# Lecture Notes: A Nanobody Against a DUF4258 Domain-Containing Protein

Target, a bacterial DUF4258 domain-containing protein: MIGRDEDVVDVLQFPDEVRRSRKDINVFLFYRLERPGRWICVAAKRPNGQGFLLTAYPTDSIKQGELIWMK

Starting nanobody, numbered sequentially along the chain: QVQLQESGGGLVQPGGSLRLSCAASGSILFVLKSGWYRQTPGNQRELVATILFAGLPNYADSLKGRFTISRENAENTVYLQMNSLKPEDTAIYYCKYAVFDDSGGMYDYWGQGTQVTVSS

Here is the predicted structure of the unmutated complex.
């Protein structure tokens, strides 16, 4: 899934949940449910109000982070 | 609250170039997407270009190759470089930011607009 620009765009524009990393308060985790048991996660870091992509990957569950927004 | 400030518009001859800037300030947790739209009287705003925080640009098909969108990560500023300008590019250009703000919501903010005039 990493490297598919449309998937990253979809997750960032239409997330199902957004969580803040407990490990780094400047890291946000954007989750979108692709299908039952499969999420796409985009992790992004926010220095000074601008963000940049850290990684994007599929996962079977939401594993960490403090929930700050849900659809 | 988020405030947007456009600059860089003006009068230019056909074939000329302009660079528009849009700086965002205020209570922003995360900028998701920035972009430029333009509008002529009596018409709806039309997309010119968007760029995600990851640097992924998207352009209206008719403008490919003439316009370039870019952004400055540390300064919450998005740019539109407009080359080979034509009279039909005359419009008010608006910047738009999609942000995740401190209230935990995703919101769109629009700039005030900057006039671009390409006169023969």
């Amino acid at each position: 899934m990493i490297g598919r620009d449309e998937d990253v765009v979809d997750v960032l524009q239409f997330p199902d949940e957004v969580r803040r990393s407990r490990k780094d308060i400047n890291v946000f985790l954007f989750y979108r449910l692709e299908r039952p048991g499969r999420w796409i996660c985009v992790a992004a870091k926010r220095p000074n109000g601008q963000g940049f992509l850290l990684t994007a990957y599929p996962t079977d569950s939401i594993k960490q982070g403090e929930l700050i927004w849900m659809k | 609250q988020v405030q947007l400030q456009e600059s860089g518009g003006g009068l230019v001859q056909p074939g000329g170039s302009l660079r528009l800037s849009c700086a965002a300030s205020g209570s922003i947790l995360f900028v998701l997407k920035s972009g430029w739209y333009r509008q002529t009287p009596g018409n709806q705003r039309e997309l010119v270009a968007t760029i995600l925080f990851a640097g992924l640009p998207n352009y209206a098909d008719s403008l490919k190759g003439r316009f370039t969108i870019s952004r400055e990560n540390a300064e919450n500023t998005v740019y539109l470089q407009m080359n080979s300008l034509k009279p039909e590019d005359t419009a008010i250009y608006y910047c738009k930011y999609a942000v995740f703000d401190d209230s935990g919501g995703m919101y769109d903010y629009w700039g005030q607009g900057t006039q671009v005039t390409v006169s023969s």

Every structure and every outcome described here is computed; nothing has been measured at the bench.

## 1. F30Y/L52F/G104R

The first mutant changes F30 in CDR1 to tyrosine, L52 in CDR2 to phenylalanine and G104 in CDR3 to arginine. It is a poorer predicted binder than the parent, here the starting design, so the parent stays. Neither protein is placed on the target with any confidence, which leaves no contacts to compare. In general terms, F30Y adds a hydroxyl to an aromatic ring, L52F swaps a branched side chain for a ring, and G104R puts a long positive charge where there was no side chain. The model cannot say which of these matters.

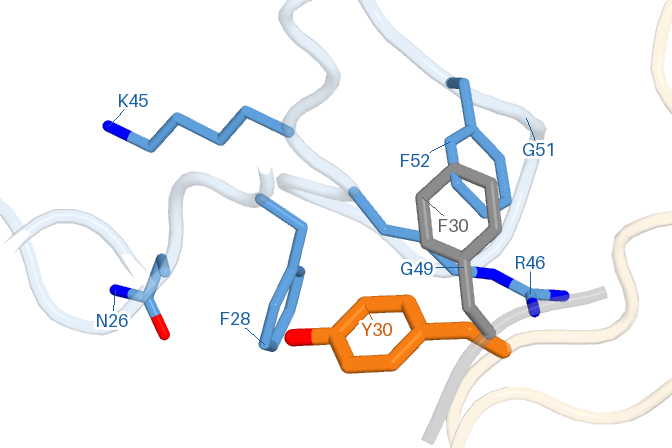
Close-up of F30Y, with the old side chain in gray, the new one in orange and the target's residues, among them F28, R46 and F52, in blue. In every panel, a dashed line is a polar contact in that particular model; only those that persist from model to model count as bonds in the text.

## 2. G105V/M106W

Two neighbors in CDR3 change together: G105 becomes valine and M106 becomes tryptophan. The mutant comes out behind in the prediction, and the parent is kept. Again no reliable pose exists before or after. Both changes add bulk to the loop, and valine also restricts a backbone that glycine leaves flexible. That may cost the loop a useful shape, but without a trusted interface this stays a guess.

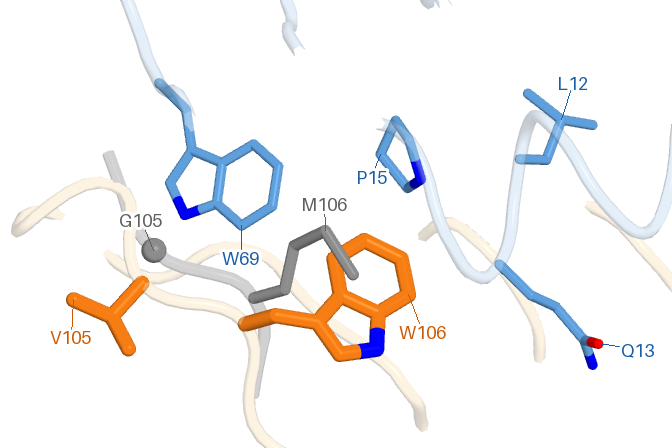
Close-up of M106W and G105V, with the target's L12, Q13, P15 and W69.

## 3. L29D/L32V/L52Y

This mutant carries L29D and L32V in CDR1 and L52Y in CDR2. It is expected to reduce affinity, so the starting design remains the parent. The model still finds no dependable placement for either version. L29D is the most drastic change, replacing a nonpolar side chain with a negative charge; L32V only trims a nonpolar one, and L52Y brings in a ring with a hydroxyl. A buried charge would be costly if L29 faces a greasy surface, though nothing here shows yet that it does.

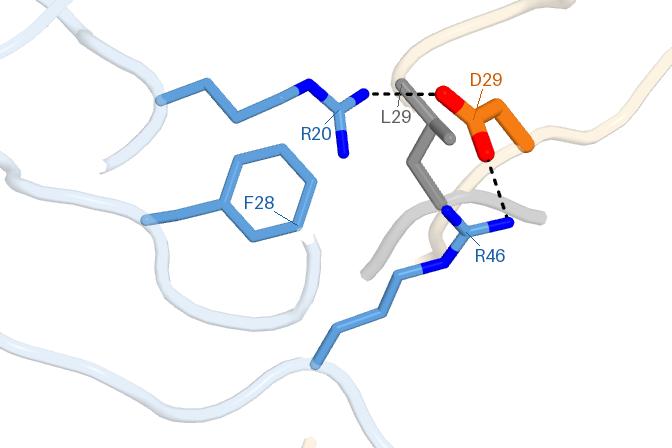
Close-up of L29D, with the target's R20, F28 and R46.

## 4. F30R/V31W

Adjacent CDR1 residues change here, F30 to arginine and V31 to tryptophan. The modelled interaction gets weaker, and the parent holds its place. With no trustworthy pose on either side, the contacts explain nothing. One change trades an aromatic ring for a positive charge, the other a small nonpolar side chain for a very large one, and the two effects cannot be separated.

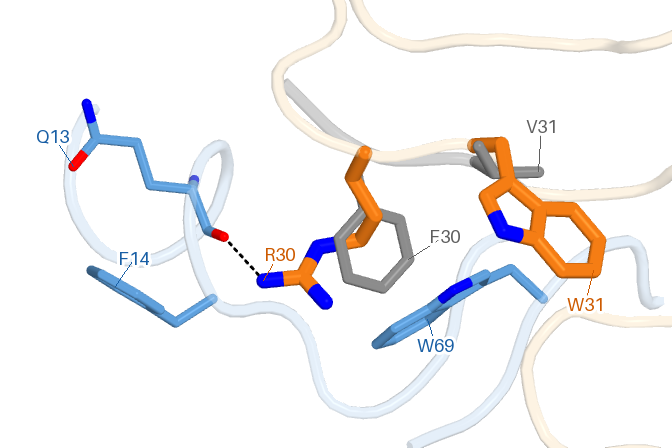
Close-up of F30R and V31W, the old binder laid onto the new pose, with the target's Q13, F14 and W69.

## 5. P57T/M106R

P57, in CDR2, becomes threonine, and M106, in CDR3, becomes arginine. This mutant comes out ahead in the prediction and becomes the new parent. It also has contacts that can be read. The side chain of R106 hydrogen-bonds to the backbone of the target's Q13 and lies against the target's W69, while T57 has no lasting contact with the target. Arginine probably suits this spot because it is both long and polar, able to make a hydrogen bond that methionine cannot. The contacts point to R106, but P57T arrives with it and is never tested alone.

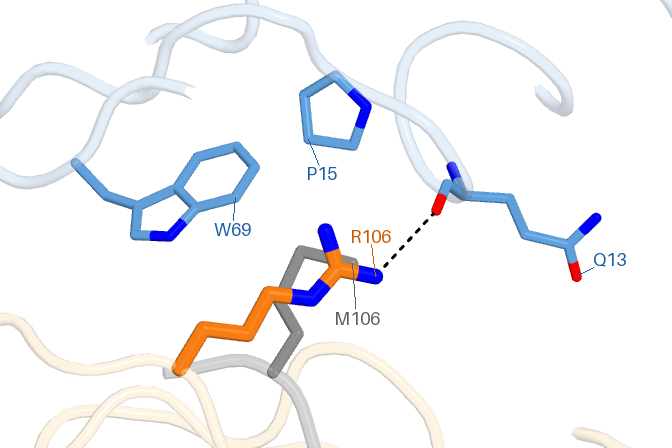
Close-up of M106R, with the target's Q13, P15 and W69.

## 6. L29Y/F53Q/R106M

One residue changes in each CDR: L29 to tyrosine, F53 to glutamine and R106 back to methionine. The result is a much poorer predicted binder, so the parent is retained. In the parent, L29 sits against the target's F28 and I68, and its backbone bonds to R46. F53 covers a broad patch that includes F28, F30 and A44, and pairs backbone to backbone with G51. R106 holds Q13 and W69. The mutant loses its confident pose, and all of this with it. Glutamine is likely a poor match for the nonpolar patch under F53, but the loss of R106 could weigh as much.

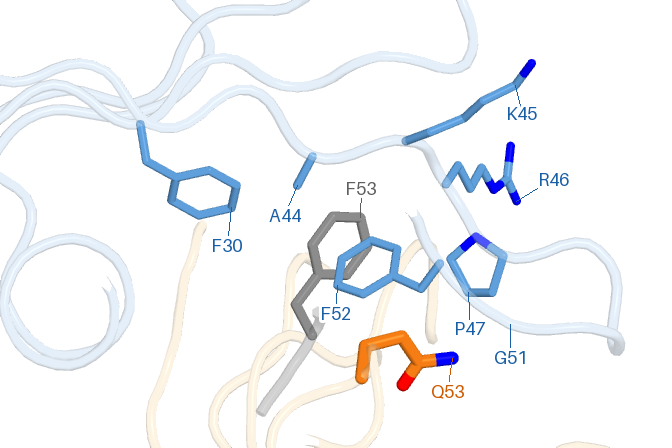
Close-up of F53Q, with the target's F30, A44, R46, G51 and F52.

## 7. F30Y/L52Q/G55D/F100Y

Four changes come together: F30Y in CDR1, L52Q and G55D in CDR2, and F100Y in CDR3. The mutant falls far behind in the prediction, and the parent goes forward unchanged. In the parent, the binder's F30 rests on the target's V18, F28 and F30, L52 on V9 and Q13, and F100 on V18 and W69, while G55 only grazes G51. No reliable pose survives the changes. All four make the binder more polar, and three of them do so at side chains resting on largely nonpolar surface, which is a plausible reason for the drop. None can be singled out.

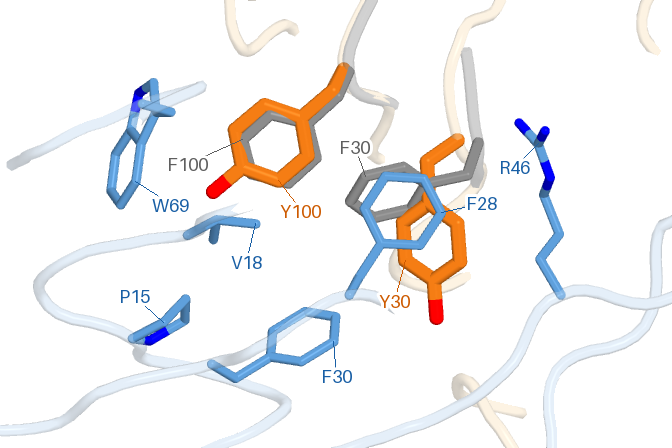
Close-up of F30Y and F100Y, the variant laid onto the earlier design's pose, with the target's V18, F28, F30 and W69.

## 8. F30L/L32F/R106V

In CDR1, F30 becomes leucine and L32 becomes phenylalanine; in CDR3, R106 becomes valine. The mutant is a poorer predicted binder, and the parent stands. Before the changes, the binder's F30 lies on the target's V18, F28 and F30, L32 also meets that F30, and R106 reaches Q13 and W69. Afterwards the model has no placement it trusts. Valine is short and nonpolar, so it cannot replace arginine's hydrogen bond, and this may be part of the cause. The CDR1 swaps keep their nonpolar character but are not cleared by this result.

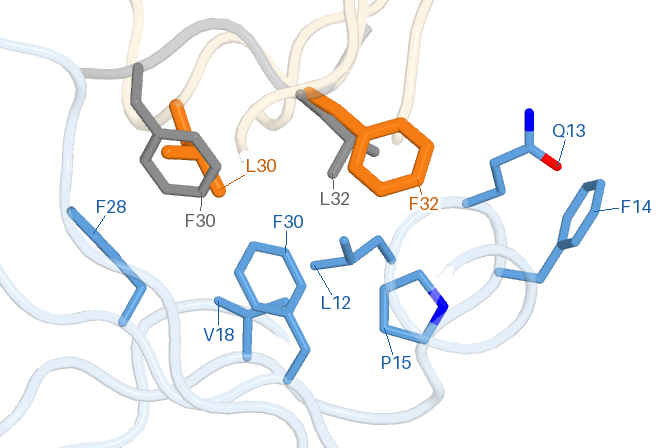
Close-up of F30L and L32F, with the target's L12, Q13, V18, F28 and F30.

## 9. L32I/A54G/L56I/F100I

These four changes, L32I in CDR1, A54G and L56I in CDR2 and F100I in CDR3, all swap one nonpolar residue for another. The prediction barely moves, so the parent is not replaced. The pose holds while its contacts shift. Residue 32 moves from the target's F30 to Q13, and residue 56 trades V9 for light touches on V8 and L12. I100 keeps W69 but loses V18, and G54 gains backbone pairing with F52 and L53. Elsewhere, G104 gains a backbone hydrogen bond to W69, while the binder's R71 loses its bond to the backbone of G51. Gains and losses seem roughly to cancel, as might be expected when polarity is preserved.

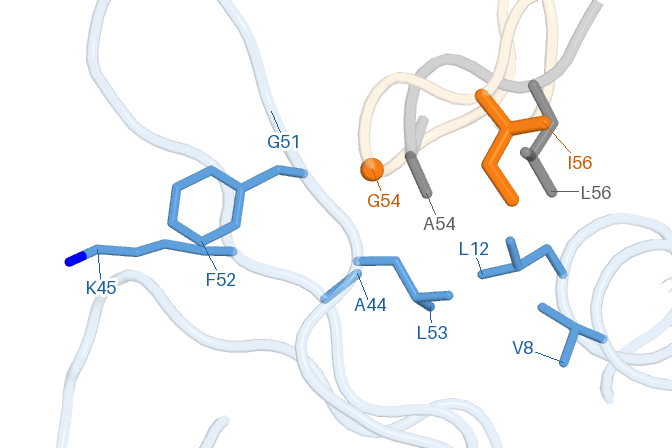
Close-up of A54G and L56I, with the target's V8, L12, G51, F52 and L53.

## 10. L29W/F53Y/R106Y

An aromatic residue enters each CDR: L29W, F53Y and R106Y. The modelled interaction gets much weaker, and the parent remains in place. As before, the parent relies on L29 against F28 and I68, F53 across the patch around F30 and A44, and R106 at Q13 and W69. The mutant has no confident pose. Tryptophan is far bulkier than leucine and may not fit where L29 does, while tyrosine lacks arginine's charge. The three changes cannot be told apart.

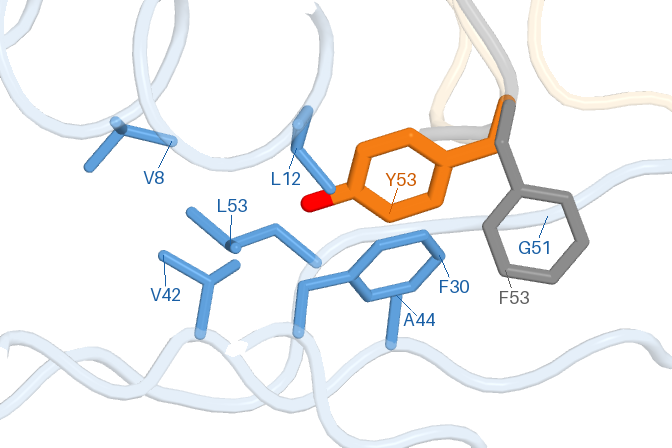
Close-up of F53Y, the variant laid onto the earlier design's pose, with the target's L12, F30, A44 and G51.

## 11. L32I/F53M/G55D

L32 in CDR1 becomes isoleucine, and in CDR2 F53 becomes methionine and G55 becomes aspartate. The mutant is expected to enhance affinity and takes over as the parent. F53 gives up its broad patch and its backbone pairing with G51; M53 instead meets the target's L12, F30 and F52. I32 only brushes L12, and D55 has no lasting contact. The binder's F30 gains the target's F52, A54 moves from L53 to L54, and R71 again loses G51. Methionine is nonpolar, like the surface it now meets, which may help, but the contact changes do not fully explain the gain.

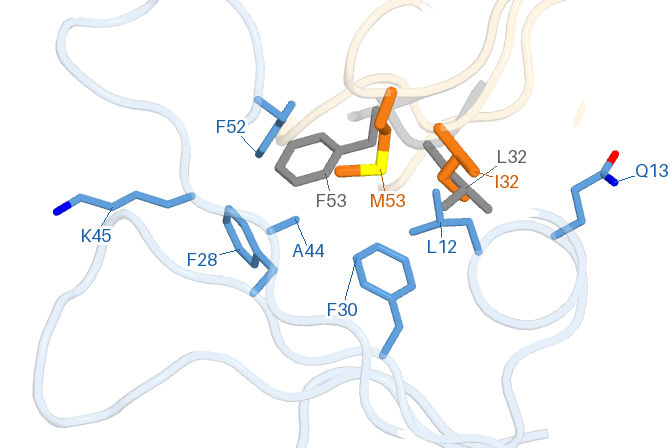
Close-up of F53M and L32I, with the target's L12, F28, F30 and F52.

## 12. F30L/S34M/A54G/Y107A

This mutant combines F30L and S34M in CDR1, A54G in CDR2 and Y107A in CDR3. It comes out ahead in the prediction and is the next parent. L30 keeps the contacts the phenylalanine had, with the target's F28, F30 and F52. Positions 34 and 107 have no steady contact before or after, and G54 touches F52 and L54 only lightly. L29 regains I68, while the binder's N73 loses Q50. Leucine is evidently nonpolar enough to hold this aromatic patch in the model; what produces the improvement is unclear.

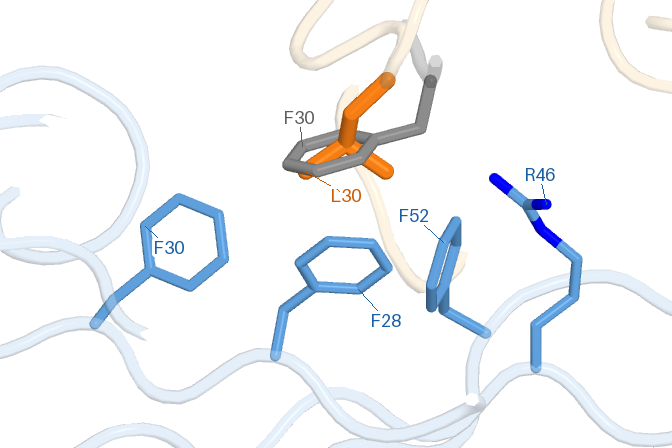
Close-up of F30L, with the target's F28, F30, R46 and F52.

## 13. L30I/L56I/F100V

L30 in CDR1 and L56 in CDR2 both become isoleucine, and F100 in CDR3 becomes valine. This is a far poorer predicted binder, so the parent is kept. I30 loses the target's F30 but holds F28 and F52. I56 sits on V9, where leucine had light contacts with several residues. V100 gives up V18, F30 and W69 for I68 alone, and L29 loses I68. New contacts from I32 to F30 and from M53 to A44 do not make up for this. Valine is much smaller than phenylalanine and may cover too little surface, though the other two changes could contribute.

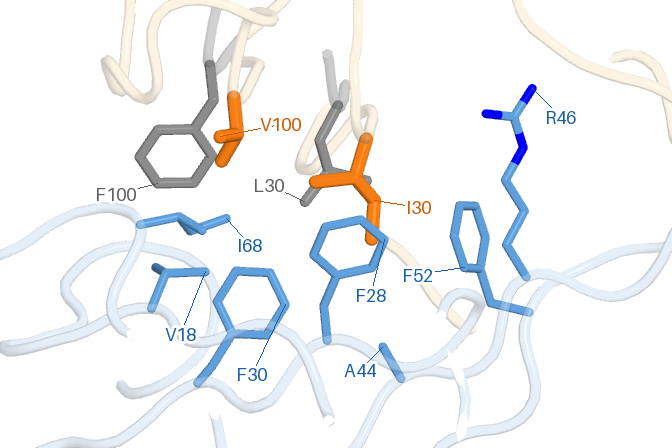
Close-up of L30I and F100V, with the target's V18, F28, F30, F52 and I68.

## 14. I32L/K33E/F100I

Two CDR1 changes, I32L and K33E, join F100I in CDR3. The mutant comes out behind in the prediction, and the parent carries on. L32 returns to the target's F30, and I100 keeps V18 and W69 while exchanging F30 for I68, so neither looks damaging by its contacts. K33, however, hydrogen-bonds to Q13 in the parent, and E33 barely reaches it; L52 also loses L12. Reversing the charge at position 33 is the likeliest cause, but it is not isolated.

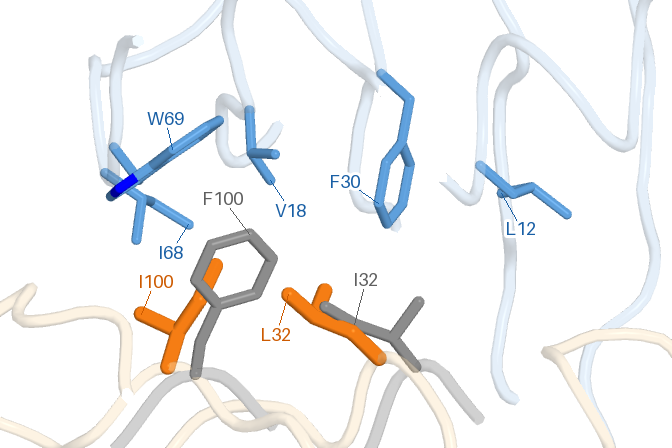
Close-up of F100I and I32L, with the target's L12, V18, F30, I68 and W69.

## 15. F100I/D101L

Neighboring CDR3 residues change: F100 to isoleucine and D101 to leucine. The modelled interaction gets stronger, and this mutant becomes the parent. Yet I100 touches less than phenylalanine did, keeping V18 but losing F30 and W69. L101, like the aspartate before it, has no steady contact, and I32 now packs against the target's F30. The contacts do not account for the gain. They show only that a smaller, nonaromatic side chain at position 100 is compatible with a better prediction.

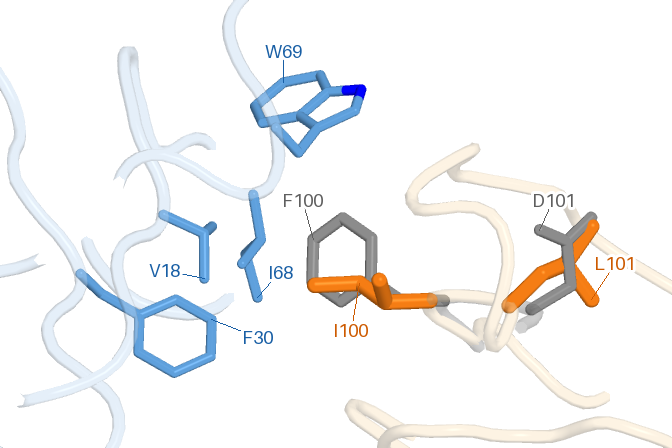
Close-up of F100I and D101L, with the target's V18, F30, I68 and W69.

## 16. L56I/A98L/G105S

L56I falls in CDR2, while A98L and G105S fall in CDR3. The mutant is a better predicted binder than its parent and replaces it. Residue 56 moves from the target's L54 to V9 and stays nonpolar. Position 98 has no steady contact either way, and position 105 touches W69 only faintly before and after. Such small shifts do not explain the improvement.

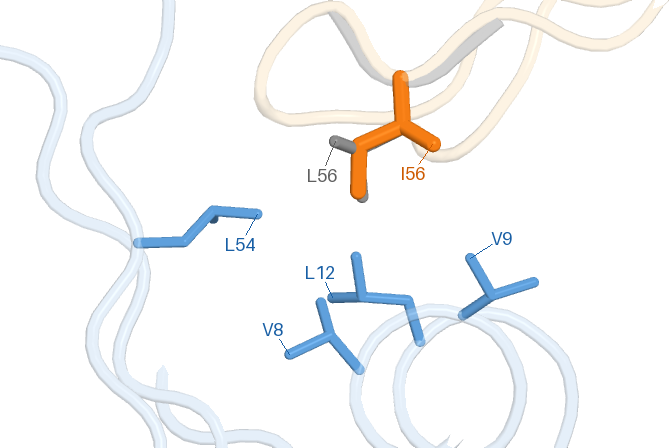
Close-up of L56I, with the target's V8, V9, L12 and L54.

## The overall best

Mutant 16 is the best design overall, predicted to bind far better than the starting nanobody and placed on the target with confidence.

Final sequence: QVQLQESGGGLVQPGGSLRLSCAASGSILLVIKMGWYRQTPGNQRELVATILMGDITNYADSLKGRFTISRENAENTVYLQMNSLKPEDTAIYYCKYLVILDSGSRADYWGQGTQVTVSS

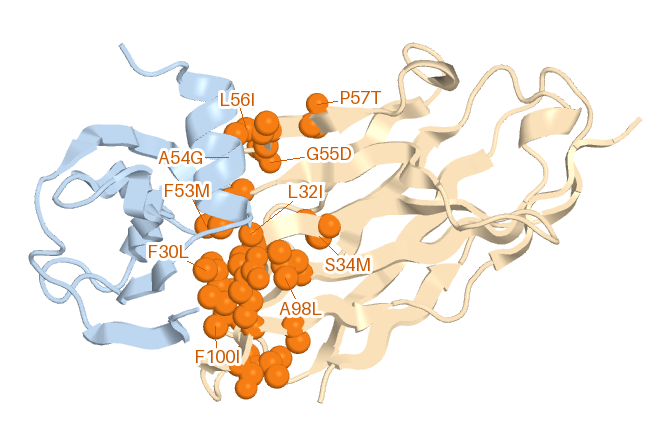
The whole final complex, with the target in pale blue, the binder in pale orange and the side chains that differ from the start as orange spheres.

## What this target wants from a binder

The predictions favor a nonpolar binder surface with a few well-placed polar contacts. In CDR1, L29, L30 and I32 cover the target's F28, F30, F52 and I68. In CDR2, L52, M53 and I56 cover V9, L12, F30 and F52, and in CDR3, I100 meets V18. The polar contacts center on the target's Q13, reached by K33 and R106, with R106 also lying against W69.

Leucine is the safest choice at 29 and 52, since every replacement tried there appears in a poorer mutant. Position 30 accepts phenylalanine or leucine, while tyrosine, arginine and isoleucine appear only in losing combinations. Position 32 works as leucine or isoleucine, and 53 does best as methionine. Isoleucine at 56 or 100 has mixed results, so its value depends on the accompanying changes.

The predictions advise against polar or charged side chains on the nonpolar patch, against replacing R106, and against a negative charge at 33. Because changes were always made in groups, these are leanings, not proofs. G55D appears in both a losing and a winning mutant, and several carried changes never touch the target, so their value remains open.